The target is aspartate kinase from bacteria, and the sequence shown may be one domain of it.

Target sequence: MIRIADAIEELLQTNDFLAFGLHKDLLNLSQLARYLQPLIEARTLKEVQVSAIQMNLSRIKRRKQTVVASPLADFYIDKINIHTDLVSFTVAKSNQAHRDLNEVYNTVRQRGGFMTITEGISEITSILEKDHFPIAQETMRDSLKHVHHQLASVGVKFNEKFLEVPGVLHAMLQMVAMQGINVLEVSSTATEFIIYIQKAQVNLAFESILTRFGKDRPKQPW

Starting binder, a 94-residue minibinder: GREDDRLFRRAQSRMDQFFEFAAGFLFLIEDSGDEELLKEFKKLFNSSFEKMIKIYSALRRSGDSSVRRSLLDELEEALESFRSAARRLARRAS

Predicted structure:
Amino acid sequence: MIRIADAIEELLQTNDFLAFGLHKDLLNLSQLARYLQPLIEARTLKEVQVSAIQMNLSRIKRRKQTVVASPLADFYIDKINIHTDLVSFTVAKSNQAHRDLNEVYNTVRQRGGFMTITEGISEITSILEKDHFPIAQETMRDSLKHVHHQLASVGVKFNEKFLEVPGVLHAMLQMVAMQGINVLEVSSTATEFIIYIQKAQVNLAFESILTRFGKDRPKQPW
Amino acid sequence: GREDDRLFRRAQSRMDQFFEFAAGFLFLIEDSGDEELLKEFKKLFNSSFEKMIKIYSALRRSGDSSVRRSLLDELEEALESFRSAARRLARRAS
């Protein structure tokens, strides 16, 4: 059995959209309290008045409005870019597939093109530019599976000071997910993250990330 | 039991989808700078949330699985009505 205040804090901490809505004045305290009431009663195992929940929410809102921004709230990106007209494909993992993919990669790189090779547990996925996809079709002896055309990437570069800040990738992916955008693949280097999505959604993803994490954005505690 | 747990998870999923859609839509509207659209969306959200709260609370407090299934259907309809209204609002303002 937990205290009412602890149950409220837990519910807000485990649902980023509730905390976001409260911060943006999208969720008024009366509605939020009535929504939370059955969830809090289930956690505390007792009847809880809406007014008690509302009072606790008011205190939390005041506290968050006066709190210095978290380290992640200060996160910003140095550079952002879009790379369009990408194609992905997947093959079963095998020694032959590795040799063929290396051949494709060497050919694509000799032409100054872009290609990734990501090895998982049982399969290998590659992403390359549309103009170079025929090289893969001609070179790979294994069947190409899960072929996705008309992909694009959004790549971000951030300062080394954010390397030890927890939650950077999560925050970026959260912004994209909040727009209903399906991320097909994620890649990273030390100070860069790249997401791969459908080309049709790339402008929305780019704007969402830039607005939230661009250097010149208004500071937001959330 | 298991049936009740399944119904609660589905109801929670619909509420989560409601919040997720609203947060994403609000973000796009704020980025546009259209203050009238923002004001209208907040009104739509508040009225939709009120309806969903009533359905969700009734679902959580009901002891009858048949009633809970019916309320889950109502919750889904309310969610889709909200989404449709929000999209129409954005199109008319643009």

Every structure and every binding effect described here is computed, not measured.

The first variant carries three mutations on the binder's second helix: N46Y, F49T and R60M. It is predicted to destabilize the complex severely, so the starting design remains the parent. In the parent, binder Phe49 lies against target Leu27, Gln31 and Tyr35; Thr49 keeps only Gln31. Tyr46 retains the hydrogen bond from its own backbone to Gln31 and adds side-chain contact there, while Met60 still rests on target Pro38. The probable weak point is Thr49, too small to fill the space of a phenylalanine ring.

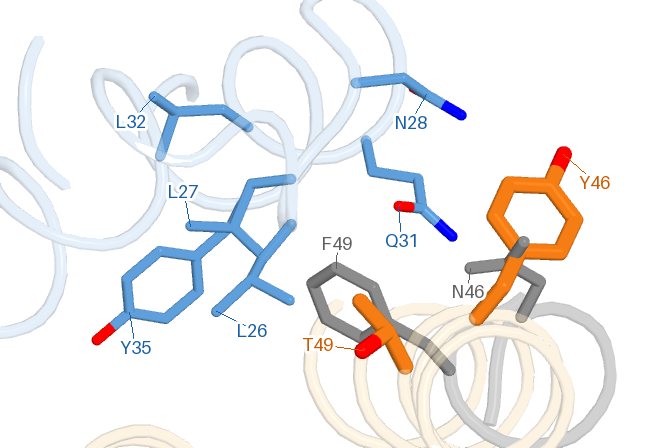
Binder mutations N46Y and F49T near target Leu26, Leu27, Gln31 and Tyr35, with the old side chains in gray, the new ones in orange and the target's residues in blue. Throughout, dashed lines are the polar contacts of just the one model drawn; the discussion ignores those that don't recur across predictions.

The second variant combines D16R on helix 1 with F49Y and R61A on helix 2. By the score it is far inferior, and the parent is kept. The parent's Asp16 hydrogen-bonds to target Asn15, its Phe49 covers Leu27, Gln31 and Tyr35, and its Arg61 hydrogen-bonds to target Gln37. The model finds no reliable placement for the variant, so there are no new contacts to compare. Tyr49 keeps the aromatic ring but adds a polar hydroxyl, which may sit poorly beside Leu27.

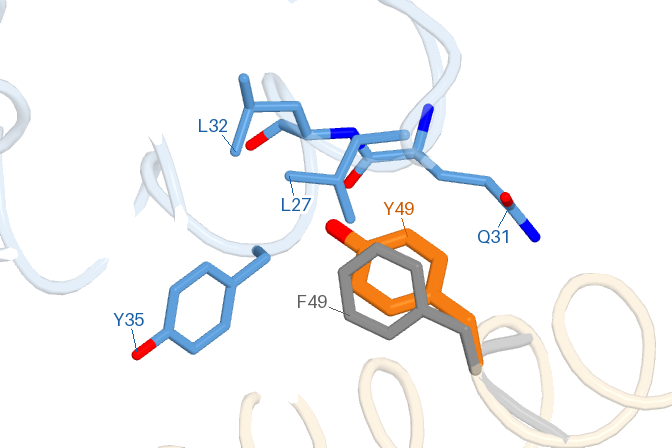
Binder mutation F49Y, laid onto the parent's pose, near target Leu27, Gln31, Leu32 and Tyr35.

Next come three mutations on helix 1: Q12F, M15S and E20F. This variant scores level with the parent, which is not replaced. Phe12 loses the hydrogen bond that Gln12 makes to target Tyr35, whereas Ser15 stays against Tyr35 and gains a hydrogen bond to it. Position 20 moves from target Phe17 to His170 and Gln174, and binder Phe25 and Leu28 now meet target Met175 and Met178. Contacts from Phe27, Ile53 and Arg61 disappear. New hydrophobic contact probably offsets what is lost.

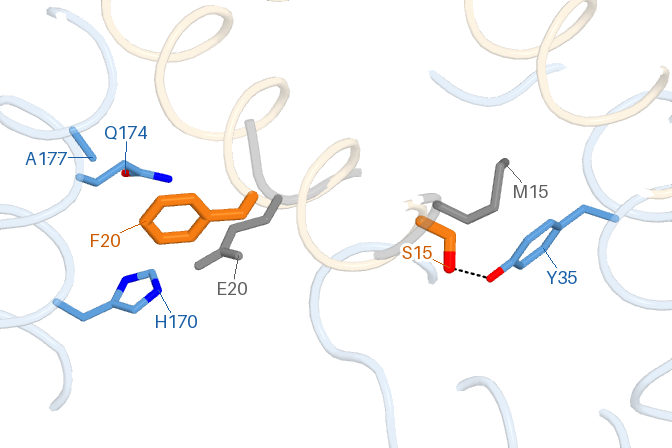
Binder mutations M15S and E20F, with the old binder laid onto the new pose, near target Tyr35, His170, Gln174 and Ala177.

Another variant joins A23D on helix 1 to E50Y and R61N on helix 2. The complex is predicted to be strongly destabilized, and the parent stands. Ala23 touches target Phe17 and Phe20 in the parent, while Glu50 forms a salt bridge with target Arg34 and a hydrogen bond to Gln31. No dependable pose emerges for the variant. One plausible cause is E50Y, since tyrosine has no negative charge to offer Arg34.

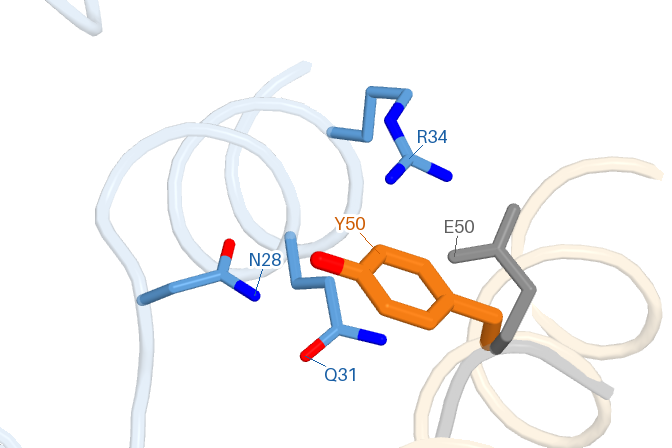
Binder mutation E50Y, laid onto the parent's pose, near target Asn28, Gln31 and Arg34.

F45H, N46K and E50I all fall on helix 2. Together they make a variant far inferior by the score, and the parent is unchanged. Phe45 normally lies on target Leu26 and Leu27, Asn46 hydrogen-bonds through its backbone to Gln31, and Glu50 engages Gln31 and Arg34. Again the model cannot settle on how the variant binds. Histidine is more polar than phenylalanine, which may suit the two leucines poorly, but three simultaneous changes leave the blame undivided.

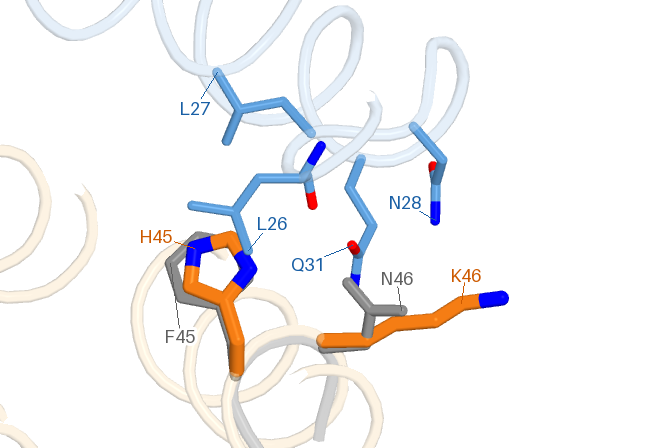
Binder mutations F45H and N46K, laid onto the parent's pose, near target Leu26, Leu27, Asn28 and Gln31.

The following variant pairs A23R on helix 1 with R60H on helix 2. It is predicted to stabilize the complex, and it becomes the new parent. Arg23 keeps Ala23's contact with target Phe17 and Phe20 and adds a salt bridge with target Asp16. His60 still sits on Pro38, now joined by binder Tyr56. There are costs: binder Glu20 comes near Asp16, negative beside negative, and Arg61 lets go of Gln37. The new pairing of opposite charges at position 23 is a likely contributor, though R60H came with it and no variant separates the two.

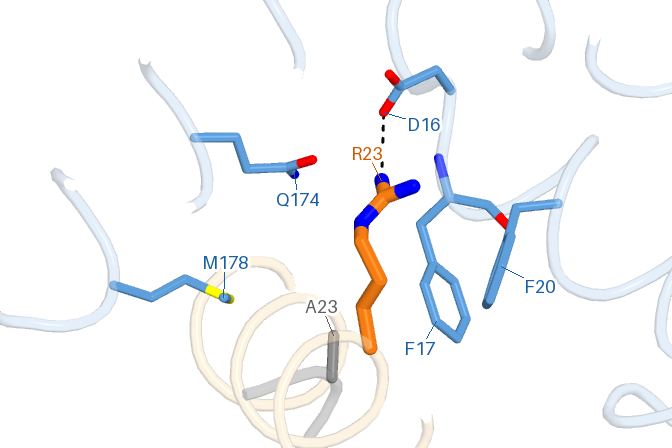
Binder mutation A23R near target Asp16, Phe17, Phe20, Gln174 and Met178.

On this new parent, D16N and F27Y change helix 1 and K42Y changes helix 2. The variant is inferior by the score, so the parent holds. Asn16 makes only slight contact with target Asn15 and Tyr35. Phe27 had touched target Phe20, Met175, Arg212 and Trp222; Tyr27 has no lasting contact. Tyr42 stays on Leu26 but loses the hydrogen bond from Lys42's side chain to the backbone of target Lys24. The binder also shifts, and Glu30 drops its salt bridge with Lys24. Losing that charge pair along with the aromatic contact could explain the decline.

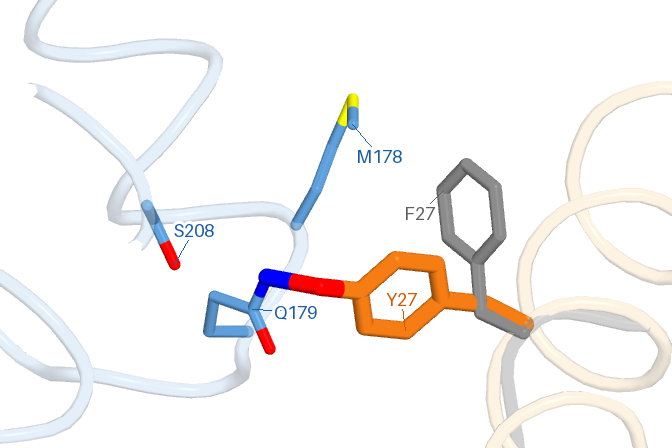
Binder mutation F27Y, with the old binder laid onto the new pose, near target Met178, Gln179 and Ser208.

L26Y and F27L sit side by side on helix 1, and K43R lies on helix 2. This variant is superior by the score and takes over as the parent. Leu26 had touched only target Phe20; Tyr26 reaches Phe20, Lys24 and Leu26. Leu27 gives up most of Phe27's contacts, keeping Phe20. Position 43 has no stable target contact before or after. The pose moves, and Glu20 is no longer crowded against Asp16. The larger, aromatic Tyr26 probably outweighs what position 27 gives up, although the two mutations were never tested apart.

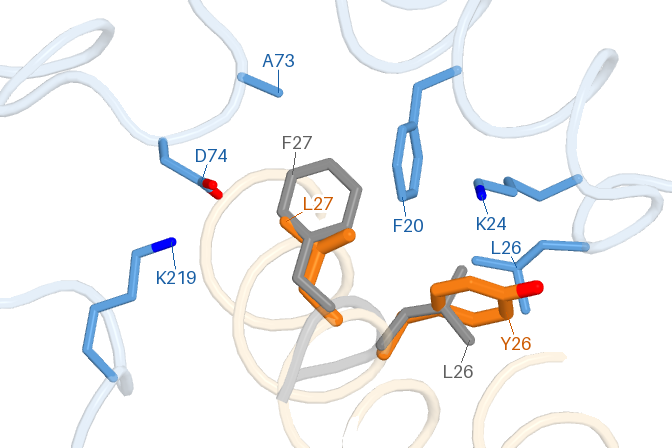
Binder mutations L26Y and F27L, with the old binder laid onto the new pose, near target Phe20, Lys24, Leu26 and Lys219.

A22I on helix 1 is now combined with F41W and F45Y on helix 2. The result is predicted to destabilize the complex by a large margin, and the parent remains. Ile22 trades Ala22's contact with target Phe17 for a light touch on Leu26 and Leu27. Trp41 has no lasting contact, and Tyr45 keeps Leu26 but loses Phe17 and Leu27. In the shifted pose the Glu30–Lys24 salt bridge is gone too. Tyrosine's hydroxyl may be unwelcome in the hydrophobic spot that Phe45 fills.

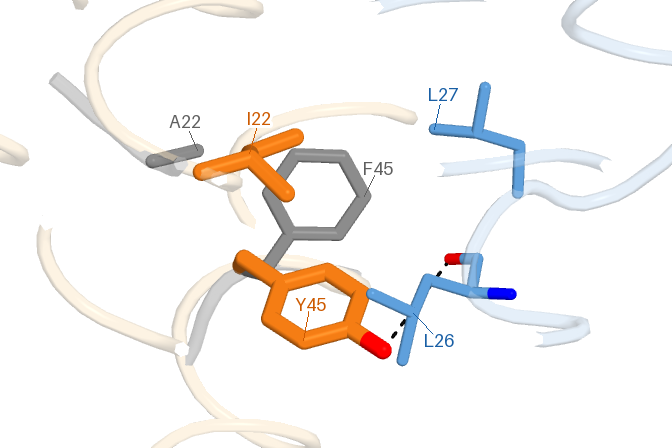
Binder mutations A22I and F45Y, with the old binder laid onto the new pose, near target Leu26 and Leu27.

D16P on helix 1 joins F45N and I53E on helix 2. By the score this variant is far inferior, and the parent is retained. Asn45 touches only Leu26, though its side chain hydrogen-bonds to that residue's backbone. Glu53 stays beside target Gln31 and Arg34 but leaves Tyr35. Binder Gln12 also loses its hydrogen bond to Tyr35. Replacing two hydrophobic side chains with polar or charged ones is a reasonable explanation, with D16P a further possible cause.

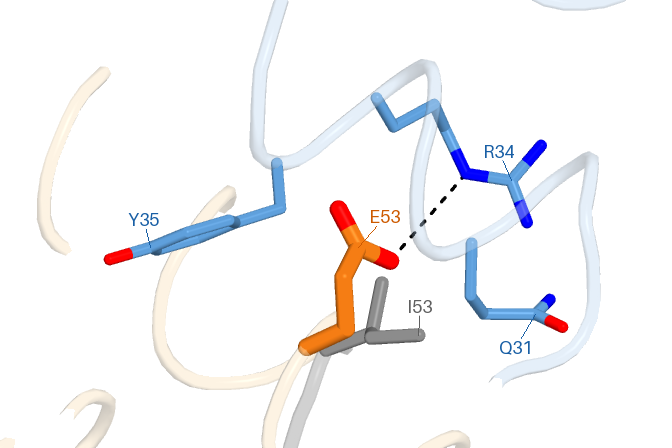
Binder mutation I53E, with the old binder laid onto the new pose, near target Gln31, Arg34 and Tyr35.

Here F19Q on helix 1 accompanies H60W on helix 2. The pair is predicted to weaken the complex, and the parent is kept. Phe19 lies against target Phe17, Leu18 and Tyr35. Gln19 keeps Phe17 and hydrogen-bonds to Asn15 and Tyr35, but leaves Leu18. Trp60 actually extends the contact at Pro38 to Leu39 and Ala42. The loss therefore points toward position 19, where polar bonds may not repay the missing hydrophobic ring.

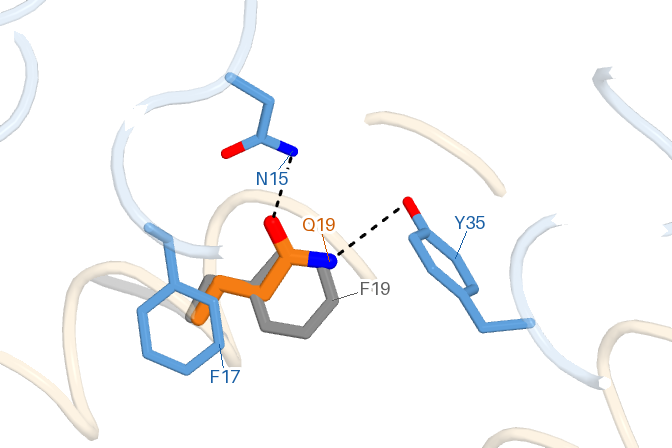
Binder mutation F19Q, with the old binder laid onto the new pose, near target Asn15, Phe17 and Tyr35.

L28S, F45V and A90M are spread over the three helices. The variant is neither superior nor inferior by the score, and the parent is not replaced. Ser28 exchanges a faint contact with target Lys219 for equally faint ones with Met175 and Gln179. Val45 holds Leu26 but loses Phe17 and Leu27, while position 90 touches nothing on the target. As the pose adjusts, binder Phe19 reaches Leu27 and Glu20 reaches Phe17. Valine is smaller than phenylalanine but still hydrophobic, which may help it pass.

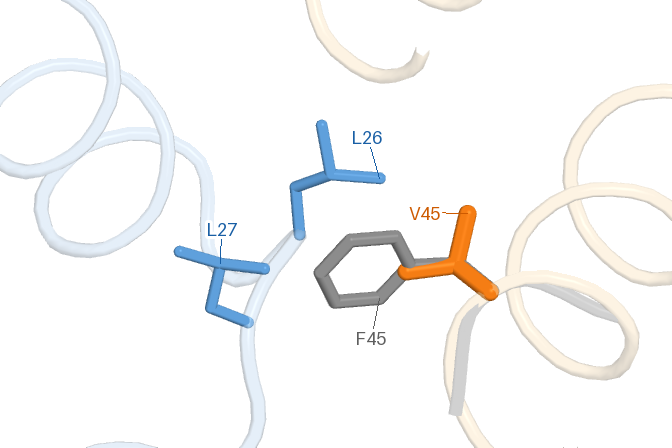
Binder mutation F45V, with the old binder laid onto the new pose, near target Leu26 and Leu27.

E20N on helix 1 is tested with H60W on helix 2. Predicted stability is essentially unchanged, so the parent stays. Glu20 makes only marginal contact with target Thr211, and Asn20 instead rests on Met178. Trp60 again spans Pro38, Leu39 and Ala42. Since Glu20 had so little to lose, its replacement plausibly costs little.

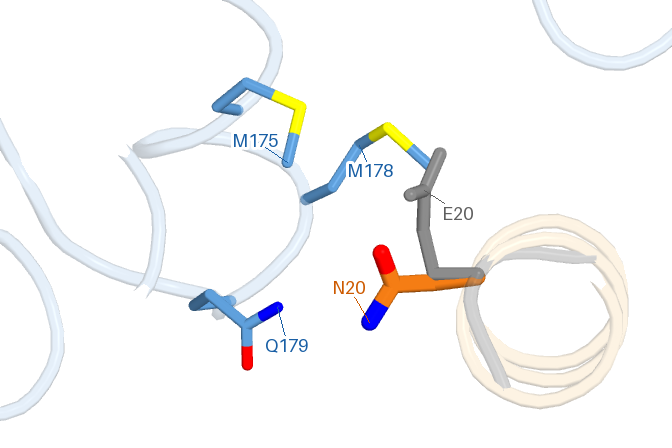
Binder mutation E20N, with the old binder laid onto the new pose, near target Met175, Met178 and Gln179.

N46Q and H60W both lie on helix 2. This variant also ties with the parent, which carries on. Gln46 keeps the backbone hydrogen bond to target Gln31, and its side chain adds one to the backbone of Leu26. Trp60 covers Pro38 and Ala42. Against these gains, Glu20 moves close to Asp16 again, and that repulsion may cancel some of the benefit.

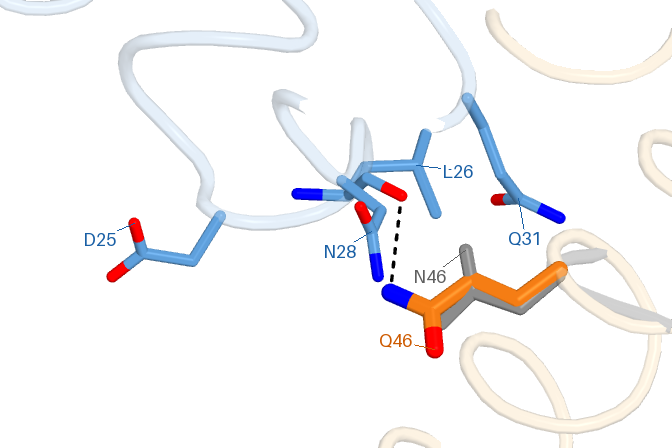
Binder mutation N46Q, with the old binder laid onto the new pose, near target Asp25, Leu26, Asn28 and Gln31.

F19V on helix 1 and F49H on helix 2 replace two phenylalanines at once. The variant is predicted to be far less stable, and the parent is unchanged. Both original rings touch target Tyr35; Phe19 also covers Phe17 and Leu18, and Phe49 covers Leu27 and Gln31. The model offers no trustworthy pose for the variant. Valine is smaller and histidine more polar, so both sites probably lose hydrophobic contact.

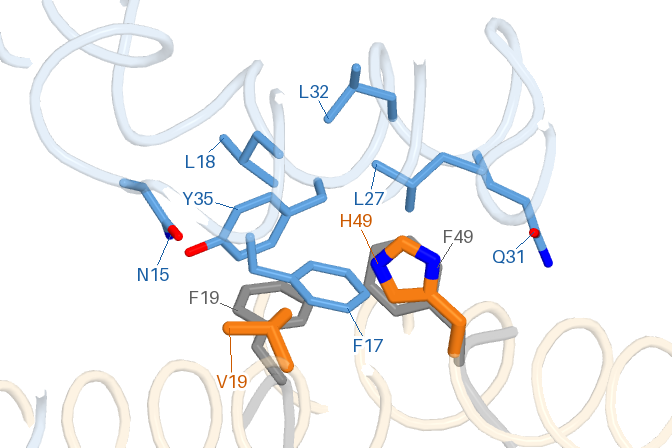
Binder mutations F19V and F49H, laid onto the parent's pose, near target Phe17, Leu18, Leu27 and Tyr35.

F41L and F45Y are neighbors on helix 2, one turn apart. Their variant is far inferior by the score, leaving the parent in place. Phe41 only grazes target Leu26, and Leu41 has no steady contact. Tyr45 keeps Leu26 but loses Phe17 and Leu27, as it did beside A22I and F41W. Binder Tyr56 also leaves Pro38. The repeated loss at position 45 suggests that tyrosine's polar hydroxyl is a poor fit there.

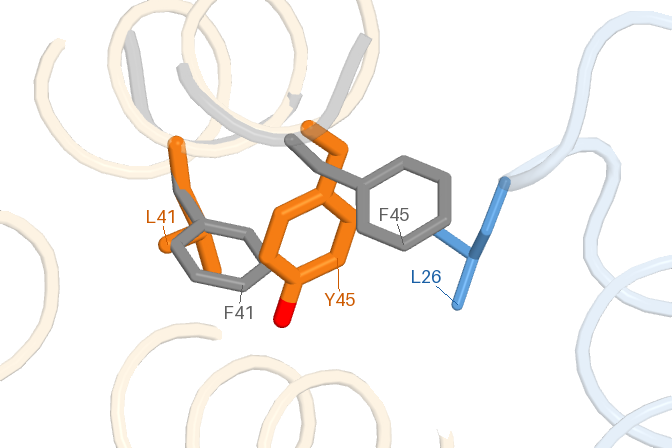
Binder mutations F41L and F45Y, with the old binder laid onto the new pose, near target Leu26.

M15K on helix 1 is combined with F45L and F49M on helix 2. The complex is predicted to be heavily destabilized, and the parent is kept. Met15 sits against target Tyr35, while Phe45 and Phe49 cover the surface from Phe17 to Tyr35. No convincing bound arrangement is found for the variant. Leucine and methionine are hydrophobic but not aromatic, so losing both rings may matter, as may the charge at Lys15.

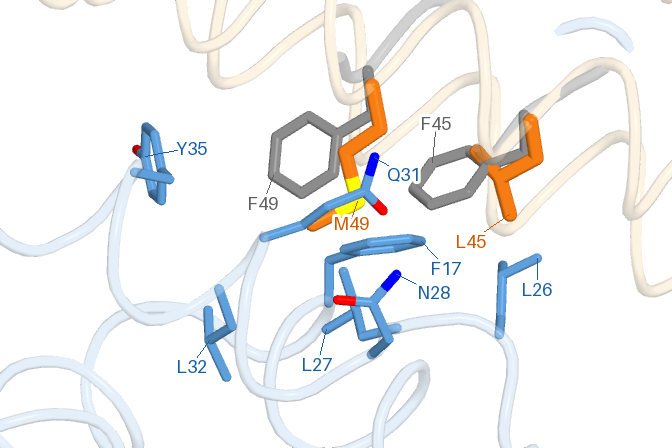
Binder mutations F45L and F49M, laid onto the parent's pose, near target Phe17, Leu26, Leu27 and Tyr35.

L27W on helix 1 comes with I53H on helix 2. By a wide margin this variant is inferior by the score, and the parent stands. Trp27 gains contact with target Arg212, Gln220 and Trp222 while keeping Phe20. His53, however, loses Gln31, and the shifted pose gives up Asn46's backbone hydrogen bond to Gln31 as well as the contacts of Tyr56 and His60 with Pro38. The extra reach of tryptophan apparently does not pay for those losses on helix 2.

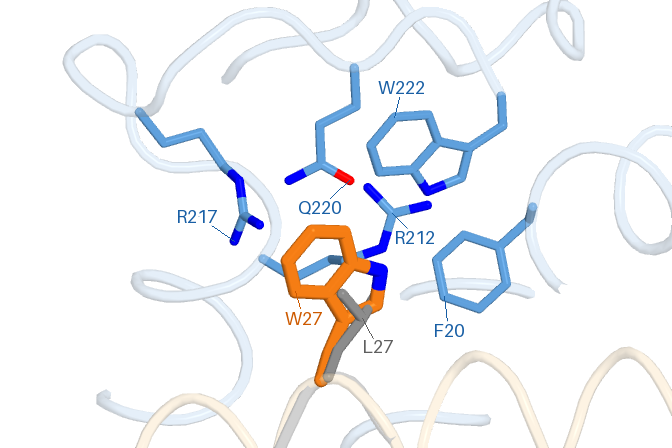
Binder mutation L27W, with the old binder laid onto the new pose, near target Phe20, Arg212, Gln220 and Trp222.

The best design overall is the variant that introduced L26Y, F27L and K43R on top of A23R and R60H. It is predicted to be far superior to the starting design.

Final binder: GREDDRLFRRAQSRMDQFFEFARGFYLLIEDSGDEELLKEFKRLFNSSFEKMIKIYSALHRSGDSSVRRSLLDELEEALESFRSAARRLARRAS

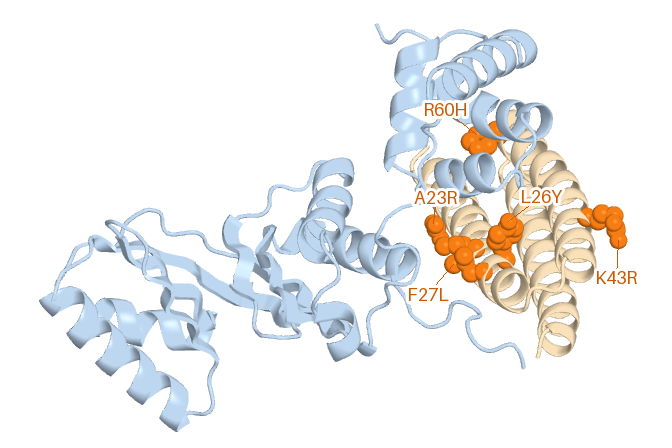
The whole final complex, with the target in pale blue, the binder in pale orange and the side chains that differ from the start as orange spheres.

This target presents a hydrophobic strip, from Phe17 through Leu26 and Leu27 to Tyr35, with charges at its edges. The predictions favor phenylalanine at binder positions 19 and 49: every variant that replaced either one lost ground, though always alongside other mutations. For position 19 the case is a little stronger, because H60W, the partner of F19Q, was neutral in two other combinations. Phenylalanine is also the safest choice at 45. Tyrosine, histidine, asparagine and leucine all appeared there in much weaker variants, whereas valine was tolerated in one combination. Isoleucine at 53 is worth keeping, since glutamate and histidine there both accompanied large losses.

At the edges, charge should match charge. Glu50 faces target Arg34, Glu30 faces Lys24, and Arg23 lies by Asp16; an aspartate at 23 appeared only in a failing combination. Tyrosine at 26 and leucine at 27 are favored as a pair, while tyrosine or tryptophan at 27 came with losses. Positions 20 and 60 are more forgiving: 20 accepted phenylalanine or asparagine, and 60 accepted histidine or tryptophan against Pro38. What to avoid is putting polar groups into the hydrophobic strip, shrinking its aromatic rings, or removing the charged partners at its edges.